Side-chain replacements in a nanobody designed against ribosomal protein uL5

The target was large ribosomal subunit protein uL5 from Methanoculleus marisnigri.

Target sequence: MTAMKDIYIDKVVVHMGVGESGERLVKAEDLVKQITGQKPVRTIAKRTQPAFGIRKGAPIGCKVTLRRENAEKFITTALDIIERRLAPSQFDRTGNVSFGIEEHTDFPGMSYDPTIGIYGMDVNVVLEYKGARIARRSVERRKLPADQKVNKEEAIAFMCENYRVEV

Starting nanobody sequence: QVQLVESGGGLVQAGGSLRLSCAASGSIRGINKSGWYRQAPGKQRELVATISSYGRELYADSVKGRFTISRDNAKNTVYLQMNSLKPEDTAVYYCRHKRRLGPVTDTYWGQGTQVTVSS

Predicted complex (target, then binder):
Amino acid sequence: MTAMKDIYIDKVVVHMGVGESGERLVKAEDLVKQITGQKPVRTIAKRTQPAFGIRKGAPIGCKVTLRRENAEKFITTALDIIERRLAPSQFDRTGNVSFGIEEHTDFPGMSYDPTIGIYGMDVNVVLEYKGARIARRSVERRKLPADQKVNKEEAIAFMCENYRVEV
Amino acid sequence: QVQLVESGGGLVQAGGSLRLSCAASGSIRGINKSGWYRQAPGKQRELVATISSYGRELYADSVKGRFTISRDNAKNTVYLQMNSLKPEDTAVYYCRHKRRLGPVTDTYWGQGTQVTVSS
């Protein structure tokens, strides 16, 4: 019998794109740290955008990658905020699940400060098979076959069964 | 299409109370957050209070303990009870509903109702 493939959350990536450097970016970094408990890294502009005064390479956002317990705590709260509802279009073919949270004040413990304002964030959940890591370590560094990646239907089932998501 | 109509504003003396209502015309499904915002002349619109579909309430520090937000889900109506009003509360008050249906989000704003608190 083929062994049952165990699916788990490999990581959760949280990104605040603020589209500018300076004070607003610093505030976004502070908010991400407060919400996730983990210090973010800055993300940079990939092209110059003169209409917004953005030069290529300028820091315009921040992100954090959460794993294990930190990912679990965050995703449980984040899913409650969006009322545990996702559409099929938010699942890709390789085990990624994406959704946005428009207002950081939706998180417990966050208060409204008019000098900070309101920040949105993007959440990307990466699902993986536990066997996929073991196979990579036991074999020379080869790309995994397509059947070693979580597919869309499996990702939907996993989120519905384990996180009470409605799709 | 969908219109939000505020009511309950007016002129009141400091220390008084008002209750704002915001009713939606028509049926709106998927409302996951409702709230009140205010804008004084020459200032930016600011959050006063919000309430989520599972009852999480959020208040600006300036109104905590004095204002109470509530929602009637059956009527898609949101209320703001404003007690111990101060002249600083003078503003146009706007209600807002946010709807989330999967990846699609919509925001609906009311036209505003004037609240004036005299000293």

All structures and binding outcomes were predicted from modeled complexes, not measured.

The first variant carried T105Y in the binder's CDR3 (each chain is numbered sequentially), where threonine hydrogen-bonded to and lay against target E102. The prediction, in short, was worse binding than that of the parent sequence, meaning the best design so far. No reliable pose emerged to explain why, and the starting design remained the parent.

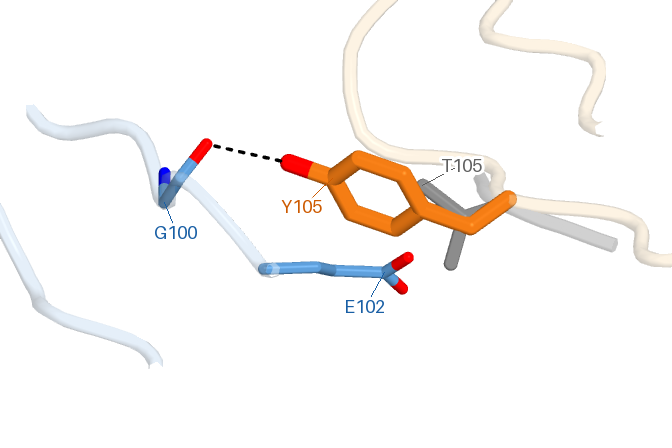
Binder T105Y beside target G100 and E102, with the old side chain gray, the new one orange and target residues blue. Dashes in these pictures mark polar contacts in a single prediction; only those that persist from model to model count as bonds in the text.

R96H, also in CDR3, replaced an arginine that formed a salt bridge with target E103. With histidine in the binder, predicted affinity fell, and arginine was kept. The complex could not be modeled with confidence, but a shorter, mostly neutral side chain would be unlikely to preserve the ion pair.

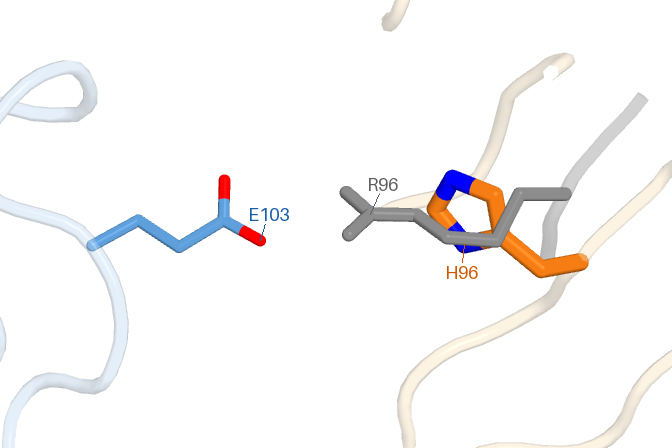
Binder R96H beside target E103.

In CDR2, L58H replaced a leucine that rested against target T105 and S111. In this variant, the binder's modeled hold on the target was weaker, so leucine stayed. The pose was uncertain, although a polar ring may have fitted this surface less well than an aliphatic side chain.

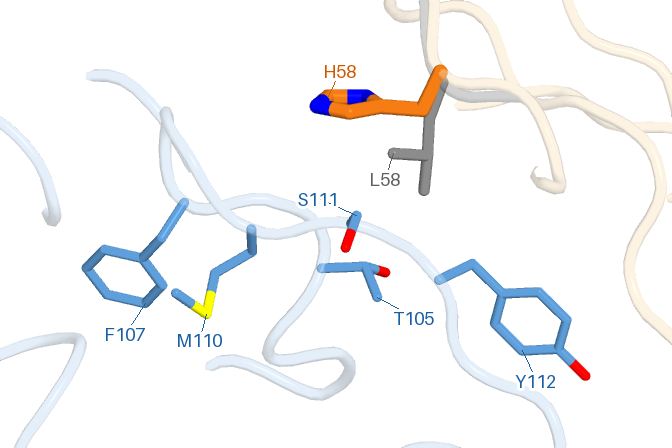
Binder L58H, superimposed on the parent's pose, with target T105, F107, M110, S111 and Y112.

G102K added a long, cationic side chain at a CDR3 glycine that only grazed target A87 and Q90. The likely result was worse binding, and the replacement was dropped. No dependable contacts could be assigned; lysine may have crowded the site or restricted the loop's backbone.

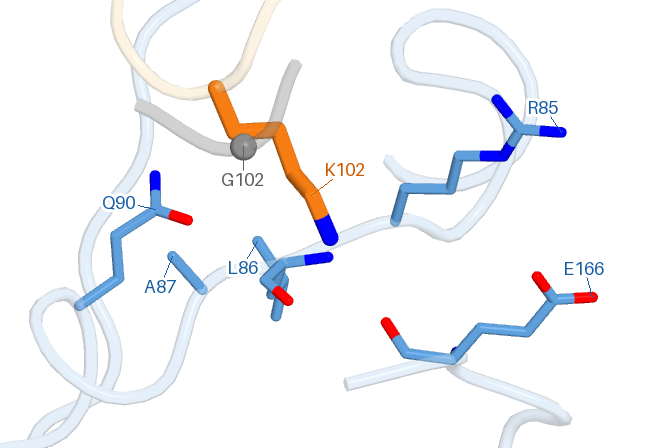
Binder G102K with target R85, L86, A87, Q90 and E166.

In CDR1, K33N replaced a lysine that formed salt bridges with target E103 and D106 and also leaned on D106. Introducing asparagine lowered the predicted affinity, and lysine was retained. Although the binding mode was unresolved, the loss of positive charge beside these carboxylates was a plausible cause.

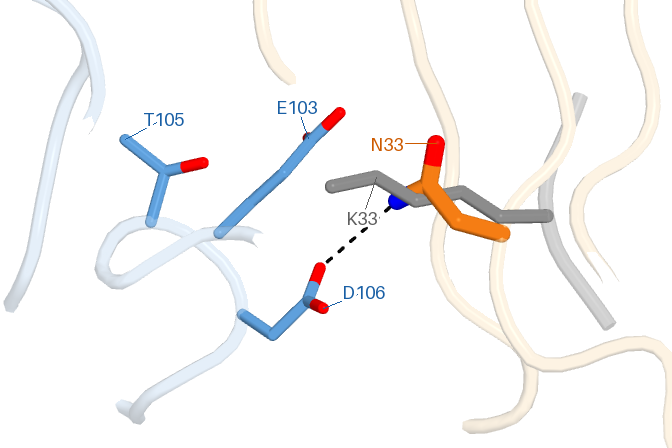
Binder K33N with target E103, T105 and D106.

R56Y replaced the CDR2 arginine that hydrogen-bonded to the target backbone at T105, F107 and M110. The variant's computed hold was weaker, leaving the parent sequence unchanged. Its placement was unreliable, but a bulky, rigid ring may have been a poor match for the backbone carbonyls of this stretch.

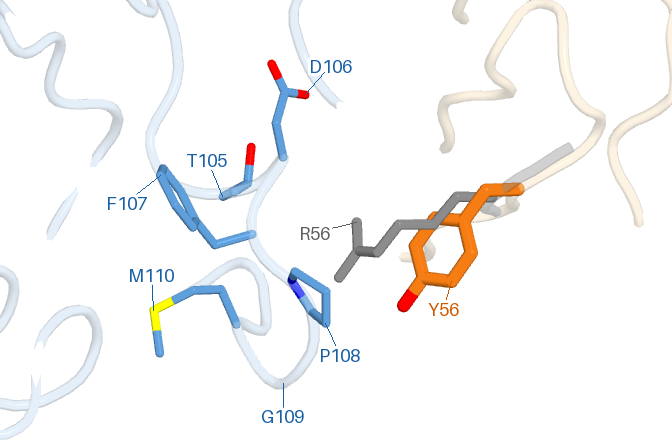
Binder R56Y, superimposed on the parent's pose, with target T105 through M110.

R96G removed the binder side chain that paired with target E103. The prediction was again poorer binding, and the variant was set aside without a trustworthy pose. Since histidine and glycine both fared worse, the missing arginine seemed a likelier explanation than any peculiarity of either substitute.

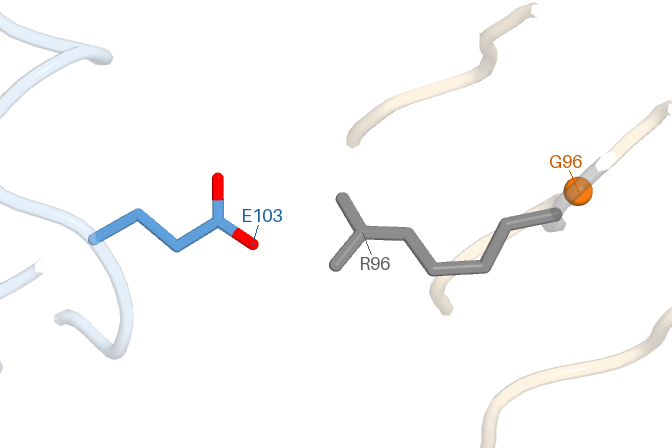
Binder R96G beside target E103.

G102Q placed a neutral amide at the binder glycine that brushed target A87 and Q90. With glutamine in place, expected affinity dropped, so glycine stayed. The structure was uncertain, but the shared outcome with lysine suggested a need for small size or backbone freedom, whatever the charge.

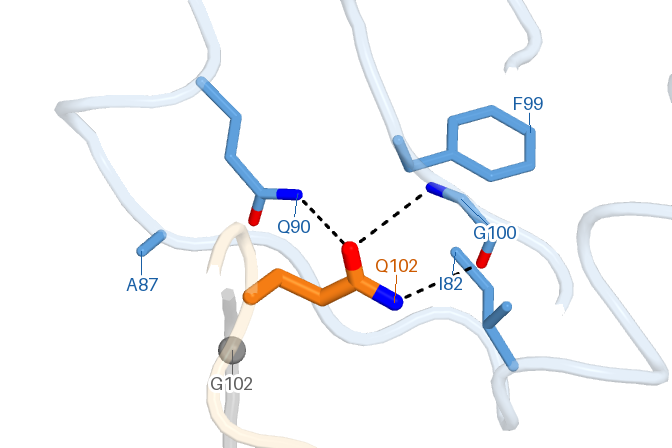
Binder G102Q with target I82, A87, Q90, F99 and G100.

K33W put a large aromatic group in place of the binder lysine that bridged target E103 and D106. This variant was predicted to hold the target more weakly and was discarded. It gave no convincing pose, but tryptophan, like asparagine, lacked the charge that these acidic residues probably favored.

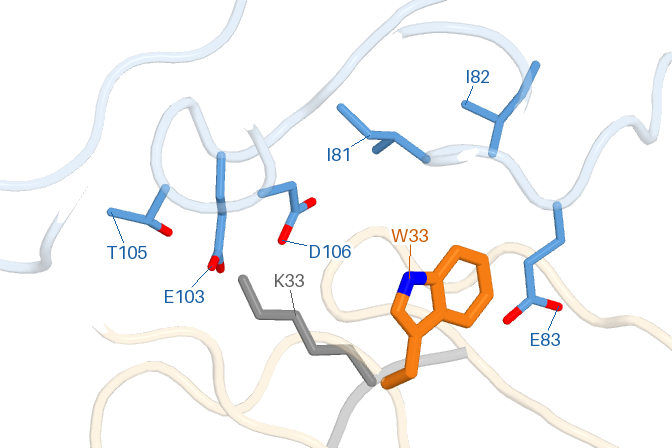
Binder K33W with target I81, I82, E83, E103, T105 and D106.

In CDR3, K98R exchanged one basic residue for another where lysine formed a salt bridge with target E102. In brief, better binding was likely. The arginine paired instead with target E103 and D106, while binder K33 gained a hydrogen bond to target T105 and lost its packing against D106. The broad guanidinium group may have engaged the acidic cluster more fully than lysine could. This variant became the parent sequence.

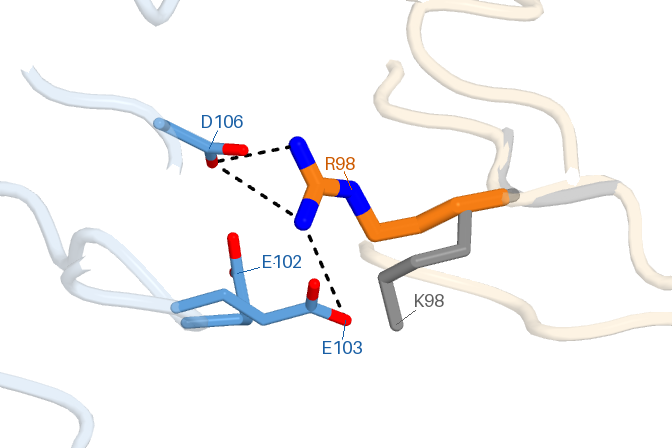
Binder K98R with target E102, E103 and D106.

On that background, T107Y replaced a CDR3 threonine that had no consistent contact with the target. When tyrosine was introduced, predicted affinity rose greatly. Y107 hydrogen-bonded to target E103, presumably because its ring carried a hydroxyl across a gap that threonine could not span. The parent sequence now included both K98R and T107Y.

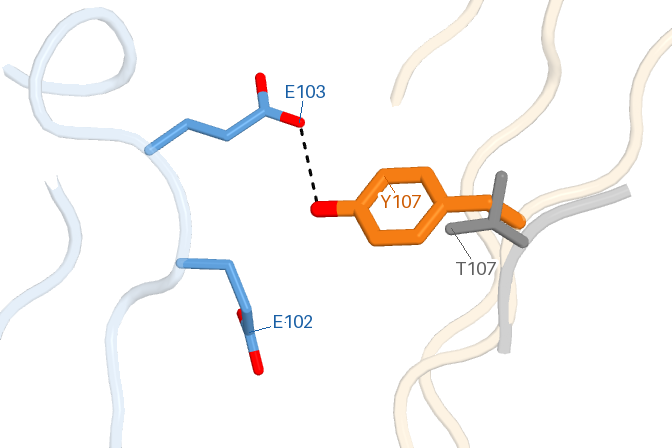
Binder T107Y with target E102 and E103.

R56N shortened the binder side chain that bonded to the backbone of target T105, F107 and M110. In this variant, the modeled hold was about the same. Asparagine kept only the bond to the target T105 backbone, suggesting that a compact donor could suffice where tyrosine had not, although the two were tested in different parents. Arginine was retained.

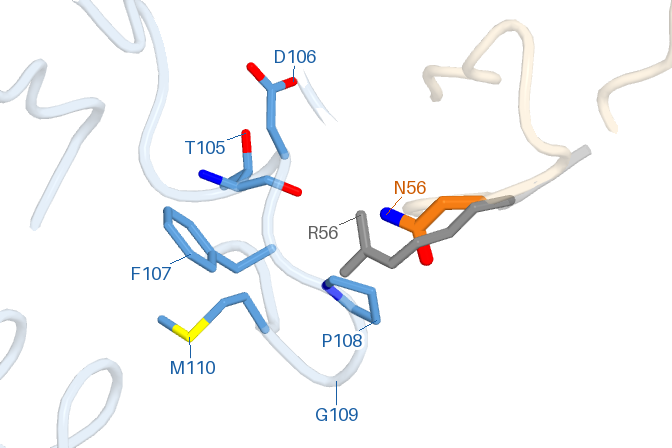
Binder R56N with target T105 through M110.

In CDR1, N32T replaced an asparagine that, in this parent, made only glancing contact with target I81 and E83. The prediction amounted to no real change in binding. Threonine still skimmed E83, consistent with a peripheral position at which either small polar residue would serve. The replacement was not carried forward.

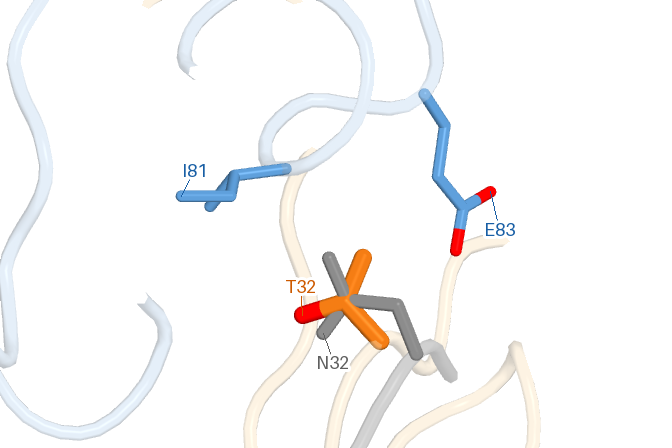
Binder N32T with target I81 and E83.

Y107H substituted a smaller ring for the binder tyrosine that hydrogen-bonded to target E103. With histidine there, computed affinity fell. H107 scarcely reached E103, and binder L58 lost its packing against target Y112. An aromatic ring alone thus appeared insufficient without tyrosine's length and hydroxyl, and Y107 was kept.

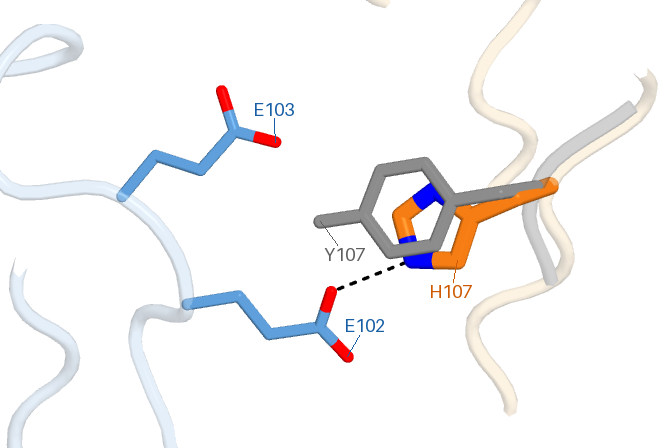
Binder Y107H with target E102 and E103.

T105Y was then made in the parent carrying K98R and T107Y, where binder T105 still hydrogen-bonded to and lay against target E102. The variant's predicted hold on the target was stronger, and the replacement was adopted. Y105 hydrogen-bonded to the backbone of target G100 and settled against G100 and E102. Binder R100 gave up its bond to that backbone and its salt bridge with E102, bonding instead to the backbone of target R85. Meanwhile, binder Y107 moved its hydrogen bond from target E103 to E102.

The same replacement had been unfavorable in the starting design. K98R, T107Y or both may have positioned CDR3 so that it could accommodate the ring, but no variant separated their roles.

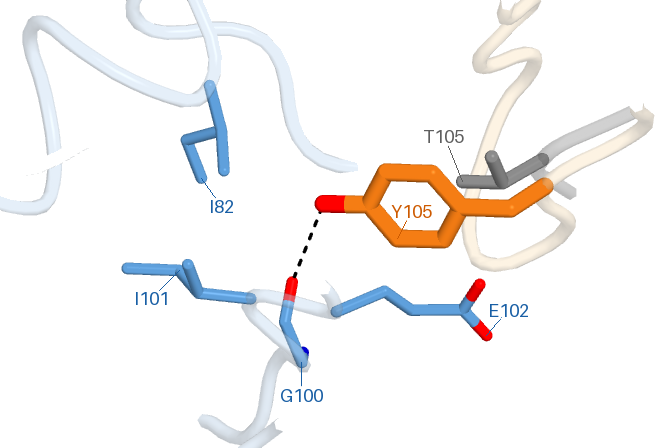
Binder T105Y with target I82, G100, I101 and E102.

The best design overall combined K98R, T105Y and T107Y, all in CDR3. It was predicted to bind far better than the starting nanobody, and its interface was modeled with confidence.

Final nanobody sequence: QVQLVESGGGLVQAGGSLRLSCAASGSIRGINKSGWYRQAPGKQRELVATISSYGRELYADSVKGRFTISRDNAKNTVYLQMNSLKPEDTAVYYCRHRRRLGPVYDYYWGQGTQVTVSS

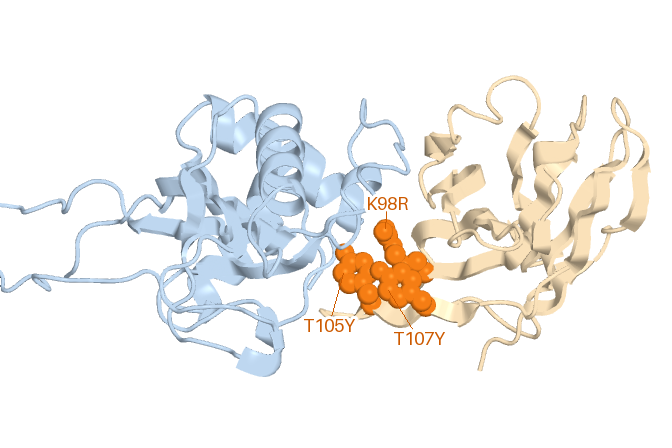
The final complex, with the target pale blue, the binder pale orange and side chains that differ from the start as orange spheres.

Taken together, the predictions favored long, cationic side chains facing the acidic patch at target E103 and D106. Binder K33, R96 and R98 supplied these, with arginine preferred to lysine at position 98. Tyrosine was favored at binder position 107, where it could reach a target glutamate, and at position 105, against target G100 and E102, though only once the other CDR3 replacements were present.

Around this center, the modeled interface used a hydrogen-bond donor at binder position 56, either arginine or asparagine, to meet the target backbone. Binder L58 lay against target T105 and S111, and leucine was preferred there to histidine. Binder L47, S53, R100 and P103 contacted target Y112, E83, I82 and Q90, respectively, but were never varied, while binder position 32 tolerated threonine. The predictions argued against removing the binder's charge at 33 or 96, placing tyrosine at 56 or histidine at 107, and giving G102 a long side chain.